Student: How does a binder grip a site where greasy helical side chains lie among charged residues and loops with exposed backbone? The target is a Trm112p-like protein from Eutetramitia, and the binder is a nanobody.

Target sequence: MRLLVHNMMCCLKCESFPLKIEATEVENEEQDENKEFILNVLQRIDYDALKSAASNLSIEGLPESLPENVGENEAAMKSLHKLLLELQVRNGELVCTNPSCGRRYPIKDRIPNMVLRDDEVSELKK

Starting nanobody: QVQLVESGGGLVQAGGSLRLSCAASGFTSSKHFFYWYRQAPGKEREWVAAIFVIFGLKEYADSVKGRFTISRDNAKNTVYLQMNSLKPEDTAVYYCYVLTRGQYWGQGTQVTVSA

Computed backbone of the complex, before any changes:
């Protein structure tokens, strides 16, 4: 699972966002630098959710907020490159942080499984 | 209603090419993540390629990297898989899959690569 995918997902049961990442296997695929892509992506994501994901994965180096000149911060750009371009959560779980929900979604072979069982579908208002 | 319809499967000789299409309908947003999976007889479904439409990011399984290309027509909400240098081990049912707030699978299209 890419953290970009995580940034667009909410709990299917209660719509809580973001989901907590409990990774059992993380991999990194080396990628060429792409500063333009990173800066473009940062305009389109929830940065607080990205920081939450980085914390769940014990990855440091993200600034508390995104300054307009973040592209000039080499340490931040290196951390963003790793998080956005190189990192994959191969196996683990996504966990709803709503105390009254607590639903878990497995991540298998880089793909989060968001399938509801038939009895779970009947619990939804739709 | 979300629907995914795959097409372009068939029989091809080893070293040949096929282009698969996945037409998506029932979406109101372009923020979808498109995947291609395949399943050979008696095997588990395996990931092949992905495109993250909003970011223009493309990814491939090691077994197909350099041979397969995923692309999207932004106007038609259609995703393509160009499969070149096909091998007998690429023989499978190919599925389109969309991940957004829910999960949606297509019906699959058969690809058969003869030796």

Tutor: It has to cover nonpolar surface while finding partners for the polar groups it buries. All structures and binding effects here are computed predictions, not measurements. Numbering runs sequentially along each chain, without an antibody scheme. Each trial makes replacements in the incumbent, the best design so far.

Student: The first trial is V53G, in CDR2, where the valine has no steady target contact. Quick sanity check: gain, loss, or wash?

Tutor: A predicted gain, so G53 is carried forward. Glycine only grazes target M8, but the pose shifts: binder F33, Y37 and F52 gain packing on target M9, V115 and I111, respectively, while other contacts, including a salt bridge to target K108, disappear. Removing the branched side chain may let the loop settle differently.

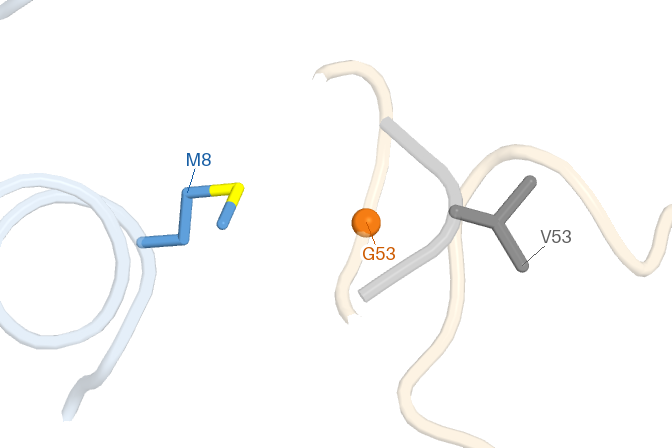
V53G near target M8, with the old binder laid onto the new pose; old side chains are gray, new ones orange and target residues blue. Each close-up shows one of several predicted models, with close polar atoms joined by dashes; the text follows the consensus of the predictions, so the two can differ.

Student: Next come Y35G and E59K. The CDR1 tyrosine rests on target I111, while the CDR2 glutamate forms salt bridges with target R2 and R110 and a hydrogen bond with Q88. True or false: these would boost affinity.

Tutor: False; predicted affinity falls sharply, and no reliable pose emerges. Lysine beside two arginines should be repelled, and glycine removes a packing ring. Either could be responsible.

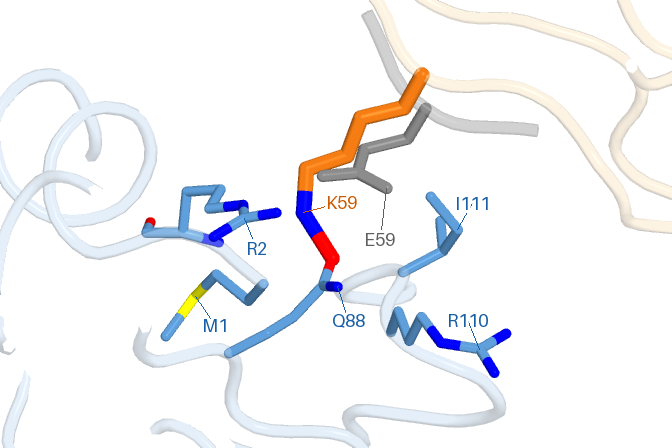
E59K with target R2, Q88, R110 and I111.

Student: Take I54E, G56N and L99V. In CDR2, I54 grazes target M8 and G56 has no steady partner; in CDR3, L99 lies against target L12 and M114. I need a binder at least as good as the incumbent. Does this clear that bar?

Tutor: Yes, it is predicted to roughly match it, so the incumbent stays. E54 only brushes target M8 and R44, N56 finds no partner, and V99 keeps the leucine's contacts. Such modest changes may explain the tie.

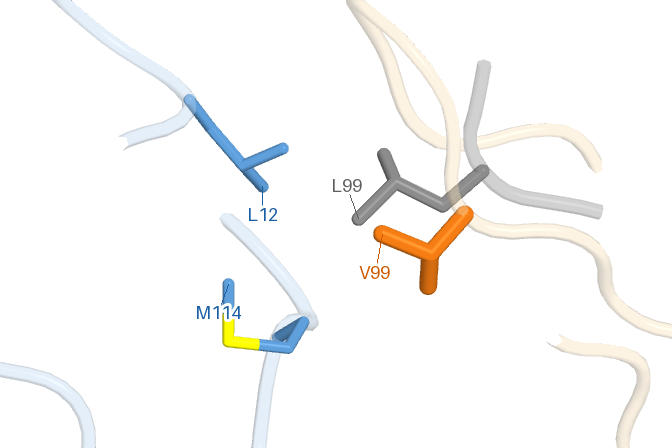
L99V with target L12 and M114.

Student: Now F55I. This CDR2 ring nestles among target L4, M8, V41, R44 and I45. Gain, loss, or wash?

Tutor: A predicted loss. Isoleucine reaches only target L4 and F37, and binder E59 loses its bridge to target R110. This largely helical patch seems to need a broader side chain.

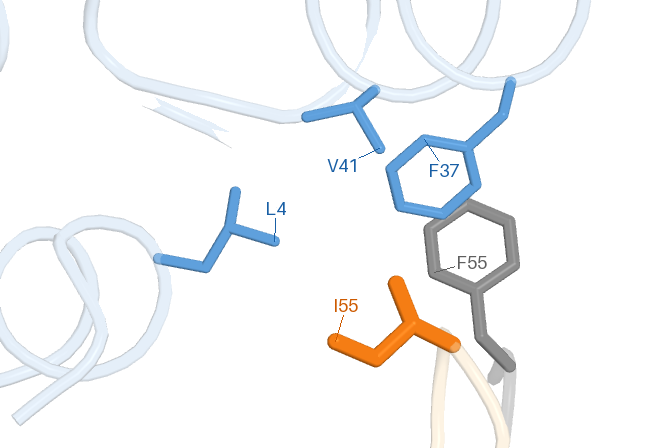
F55I with target L4, F37 and V41, the old binder laid onto the new pose.

Student: Consider Y97R and Q103W in CDR3. Y97 hydrogen-bonds to the backbone of target M114, and Q103 to that of L116. Both touch target V115, and Q103 also meets L116 and V121. True or false: affinity rises.

Tutor: False; the predicted drop is large, with no trustworthy pose. Charge against a greasy loop, or a bulky ring replacing a hydrogen-bonding amide, could each disrupt the fit.

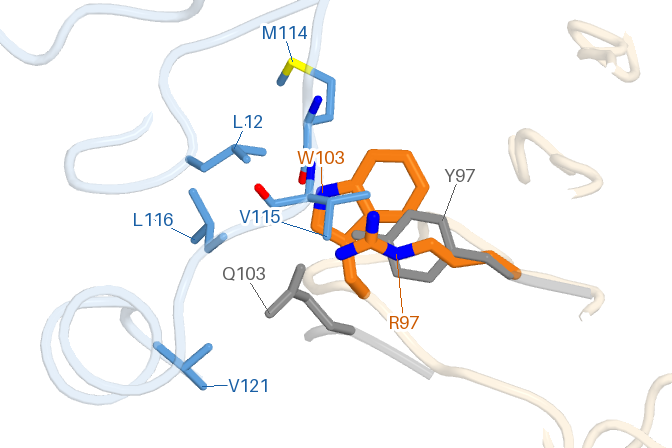
Q103W and Y97R with target M114, V115, L116 and V121, the variant laid onto the earlier pose.

Student: What about F33H, I54E and L57I? F33, in CDR1, covers target V5, M8 and M9. In CDR2, I54 brushes target M8 and L57 touches L4. Does this variant at least equal the incumbent?

Tutor: Yes, and it is predicted to surpass it, so all three are kept. H33 still contacts target M8 and M9 and adds a hydrogen bond to the M8 backbone. E54 now forms a salt bridge with target R44, and I57 covers both L4 and V5. Polar partners added around retained packing plausibly help, though no single replacement can take the credit.

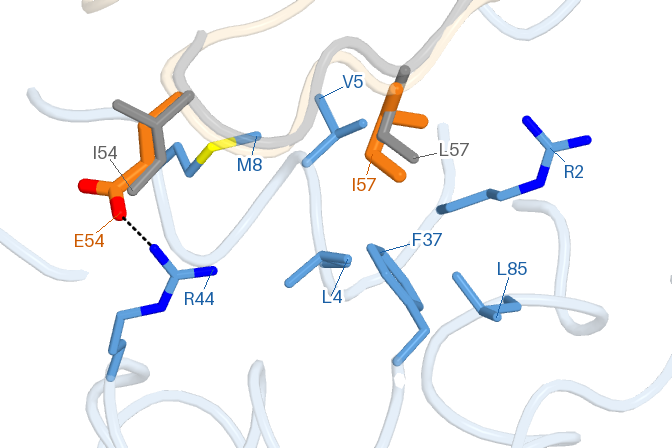
L57I and I54E with target L4, V5, M8 and R44.

Student: Next are F55D and K58R, in CDR2. F55 occupies its greasy patch, and K58 skims target R2. Gain, loss, or wash?

Tutor: The prediction is a loss. D55 pairs with target R44 and the R58 backbone hydrogen-bonds to target R2, but the ring's wider packing disappears, as does binder E54's bridge to R44. Trading one bridge for another probably cannot repay the uncovered nonpolar surface.

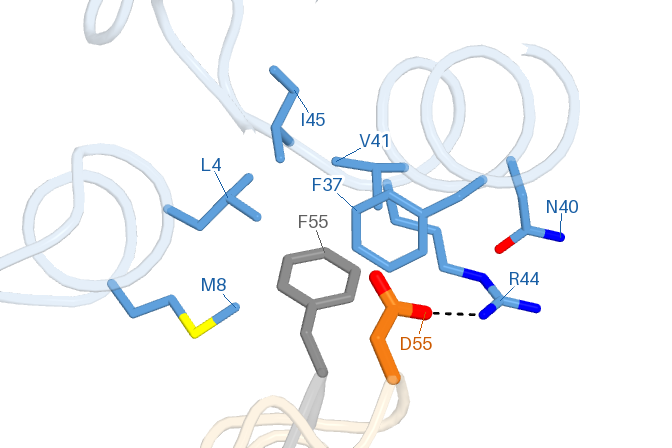
F55D with target L4, M8, V41, R44 and I45.

Student: Then E59H and Y97L. E59 pairs with target R2, hydrogen-bonds to Q88 and touches I111, though it lies near the like-charged E29. Y97 holds the target's M114 backbone and V115. True or false: binding tightens.

Tutor: False; modelled affinity goes down. H59 keeps the bond to target Q88 and bonds to the R2 backbone, but makes no salt bridge. L97 hardly reaches target V115 and has no hydroxyl to offer. Both losses could matter.

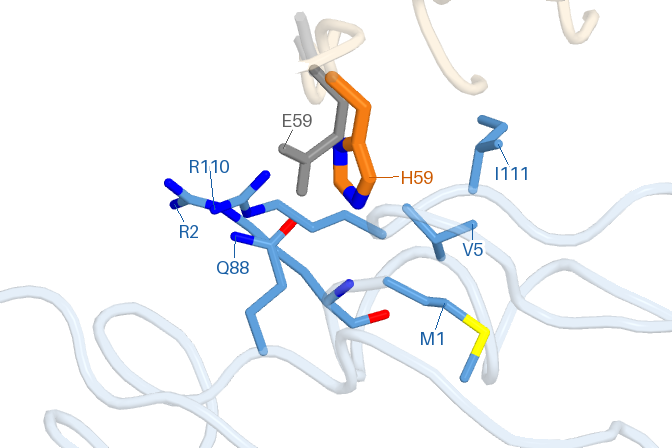
E59H with target R2, Q88, R110 and I111.

Student: Take G53S and I57L. G53 grazes target M8, and I57 spans target L4 and V5. Is this at least as good as the incumbent?

Tutor: No, it is predicted to fall short. S53 has no steady partner, L57 keeps only target L4, and binder H33 and F52 lose contact with target M9 and I111, respectively. A side chain at 53 may unsettle the loop, or leucine may simply fit less well.

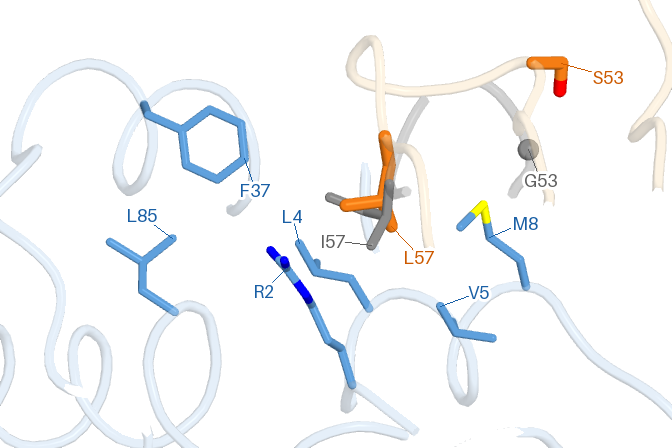
I57L and G53S with target L4, V5 and M8.

Student: Now L99V and Y104K, in CDR3. L99 sits against target L12 and M114, while Y104 has no steady contact. Gain, loss, or wash?

Tutor: A computed gain, and both join the incumbent. V99 keeps the same partners and K104 finds none. Nearby, binder R101 gains hydrogen bonds to the backbone of target L12 and K13 and leans on E15. The benefit may therefore be indirect, through the shape of CDR3.

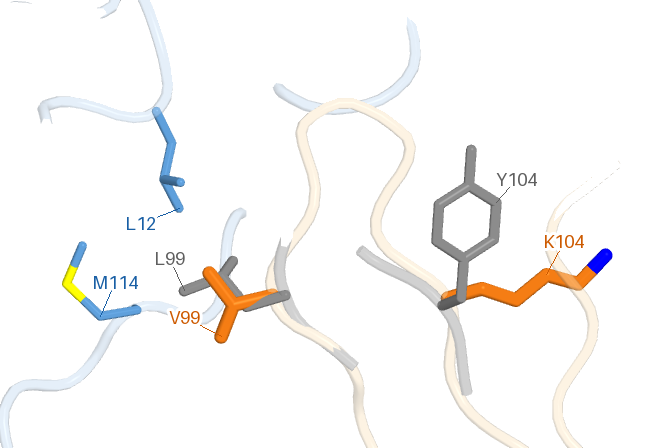
L99V and Y104K, with target L12 and M114.

Student: Consider G56N and G102R. G56 has no steady contact, and G102, in CDR3, skims target V121. True or false: these raise affinity.

Tutor: True, predicted affinity goes up, and both are carried forward. Neither new side chain holds the target. Binder Y35 gains a hydrogen bond to the target's M114 backbone and contact with V115, while binder R101 loses a salt bridge to target E15. Replacing glycines might stiffen the loops, but the contacts leave the cause unclear.

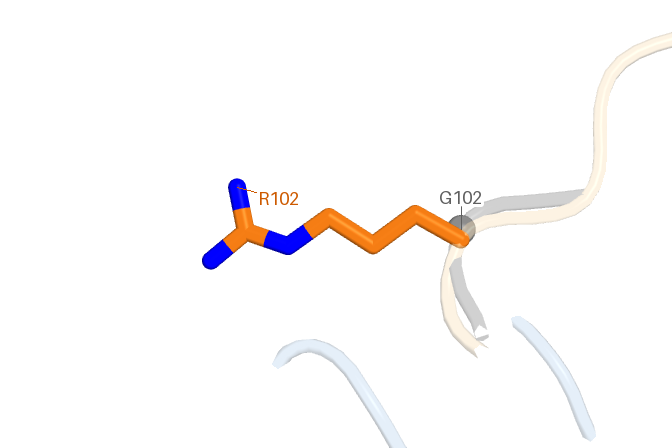
G102R, with no target residue close enough to be drawn.

Student: What about I57V alone, where isoleucine covers target L4 and V5? Does it meet the incumbent's standard?

Tutor: Yes, it is predicted to be about level, and I57 stays. Valine reaches both partners, suggesting that isoleucine's extra carbon is dispensable.

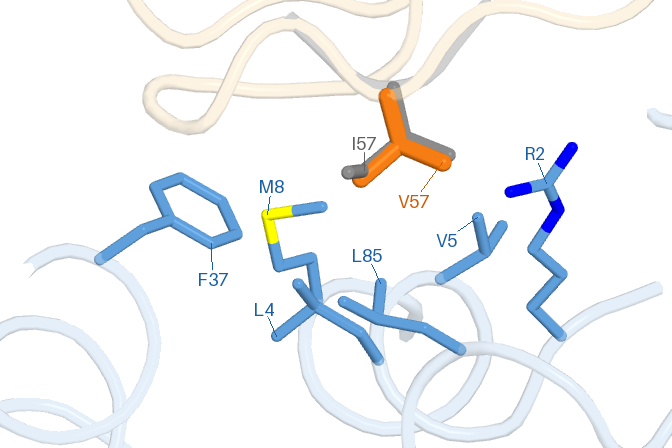
I57V with target L4 and V5.

Student: Next are I57R and E59D. I57 lies on target L4 and V5, and E59 bridges target R2 and R110 while also contacting Q88 and I111. Gain, loss, or wash?

Tutor: A large predicted loss, without a dependable pose. Arginine brings charge to a greasy spot near target R2, and aspartate may be too short for glutamate's partners. This trial cannot separate the two.

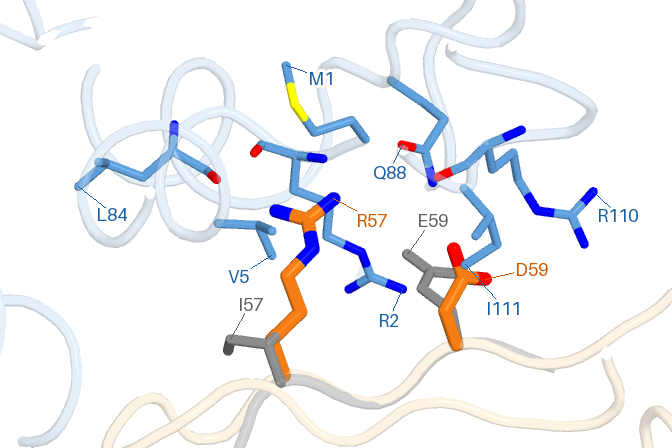
I57R and E59D with target R2, V5, Q88 and R110, the variant laid onto the earlier pose.

Student: F55I comes up again in the present incumbent, where the ring touches target L4, M8, F37, V41 and R44. True or false: it boosts affinity here.

Tutor: False; computed affinity declines. Isoleucine retains only target M8 and R44, and binder E54 loses its bridge to R44. The same result in two backgrounds suggests that greasiness without the ring's shape is insufficient.

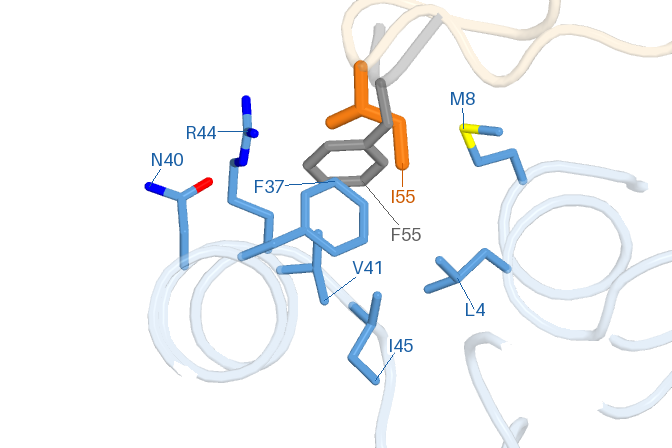
F55I with target L4, M8, F37, V41 and R44.

Student: Take T100A and R101S, in CDR3. T100 brushes target L12. R101 bonds to the backbone of target L12 and K13 and rests against E15 and L124. Does the variant clear the incumbent's bar?

Tutor: No, the prediction puts it below. A100 still brushes target L12, but S101 has no steady contact, and binder Y35 lets go of target M114 and V115. Serine is probably too short to stand in for arginine.

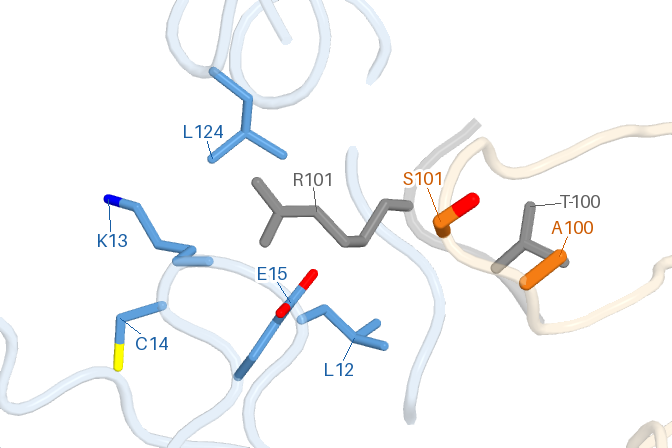
R101S and T100A with target L12, K13, E15 and L124.

Student: Now F52I, F55W and R101A. F52, in CDR2, covers target V5, M9, I111 and P112; F55 fills the helical patch; R101 holds the target's L12 and K13 backbone. Gain, loss, or wash?

Tutor: A large predicted loss. The pose shifts, and I52 touches only target R2 and V5. W55 gains a hydrogen bond to target N40 but leaves M8 and R44, while A101 merely grazes target C10 and E15. Disturbing three anchors together probably costs too much, though their shares are unknown.

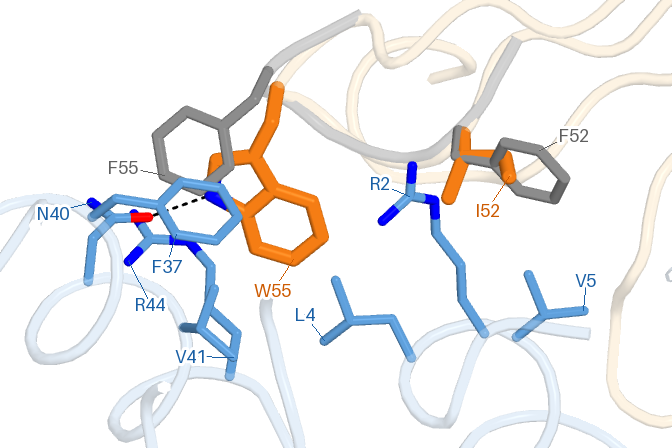
F55W and F52I with target R2, L4, V5, F37 and N40, the old binder laid onto the new pose.

Student: Consider F52Y and E59Q. F52 spans target V5, M9, I111 and P112, and E59 pairs with target R2 and R110. True or false: affinity improves.

Tutor: False; it is expected to drop. Y52 keeps only target V5 and M9. Q59 lies against target R110 and I111 without the salt bridges or the bond to Q88. The added hydroxyl may fit poorly, and an amide cannot balance the arginines' charge.

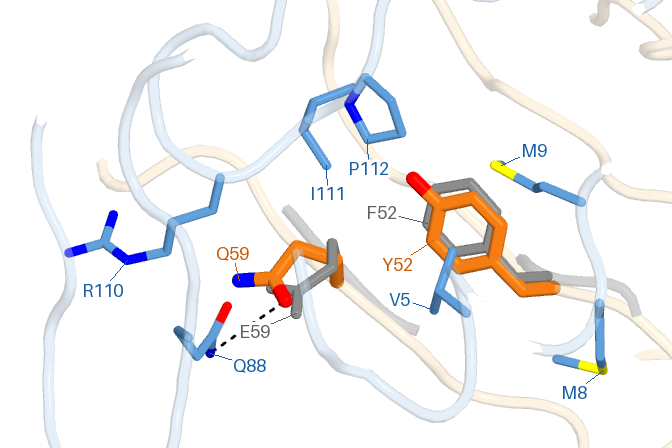
F52Y and E59Q with target V5, M9, R110, I111 and P112.

Student: Then R101E and K104R. R101 contacts target L12, K13, E15 and L124, while K104 has no steady partner. Is this at least the incumbent's equal?

Tutor: No, it falls short in the prediction. E101 only skims target L124, R104 remains unpartnered, and binder Y35 and Q103 lose bonds to the target's M114 backbone. Glutamate cannot donate arginine's hydrogen bonds and may be repelled by target E15.

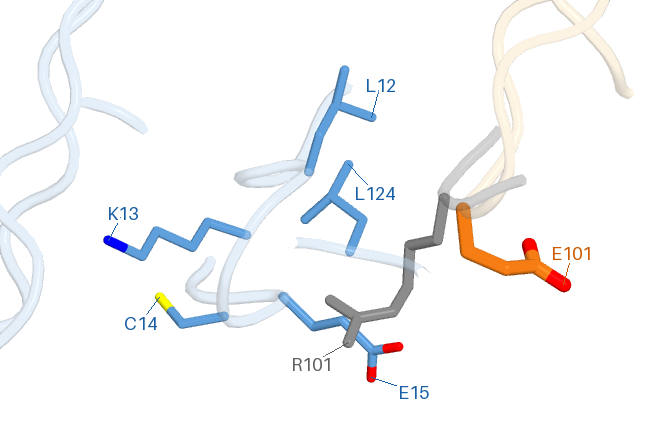
R101E with target L12, K13, E15 and L124.

Student: Which design comes out best overall?

Tutor: The one carrying F33H, V53G, I54E, G56N, L57I, L99V, G102R and Y104K. It is predicted to bind far better than the start, with a confidently modelled interface.

Its sequence: QVQLVESGGGLVQAGGSLRLSCAASGFTSSKHHFYWYRQAPGKEREWVAAIFGEFNIKEYADSVKGRFTISRDNAKNTVYLQMNSLKPEDTAVYYCYVVTRRQKWGQGTQVTVSA

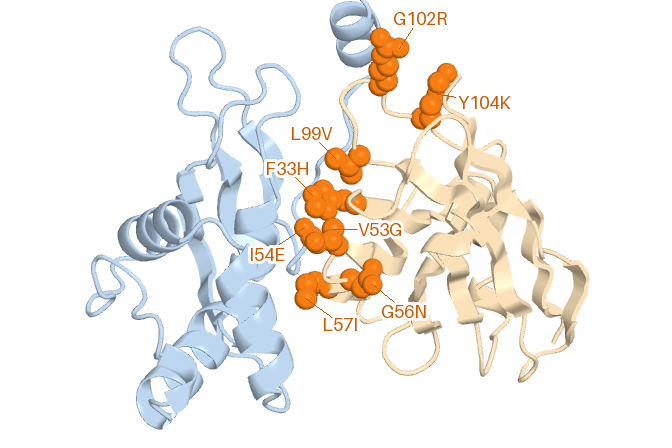
The final complex, with the target pale blue, the binder pale orange and side chains that differ from the start as orange spheres.

Student: What does this target want from a binder?

Tutor: On the helical patch, the predictions favor phenylalanine at binder position 55, with isoleucine or valine at 57 over target L4 and V5. Glycine at 53 is preferred to valine, and phenylalanine at 52 links the patch to target I111 and P112.

Around that core, they favor glutamate at 59 for target R2 and R110, and glutamate at 54 for R44. Target backbone is met by binder H33 at M8, R101 at L12 and K13, and Y35, Y97 and Q103 along the loop from P112 to L116. Valine at 99 suffices to cover target L12 and M114. Most of these preferences come from combined replacements, so they are less certain than those at 53 and 55.

The predictions argue against shrinking the ring at 55, putting charge on the greasy surfaces, changing the glutamate at 59, or giving up the long hydrogen-bond donor at 101.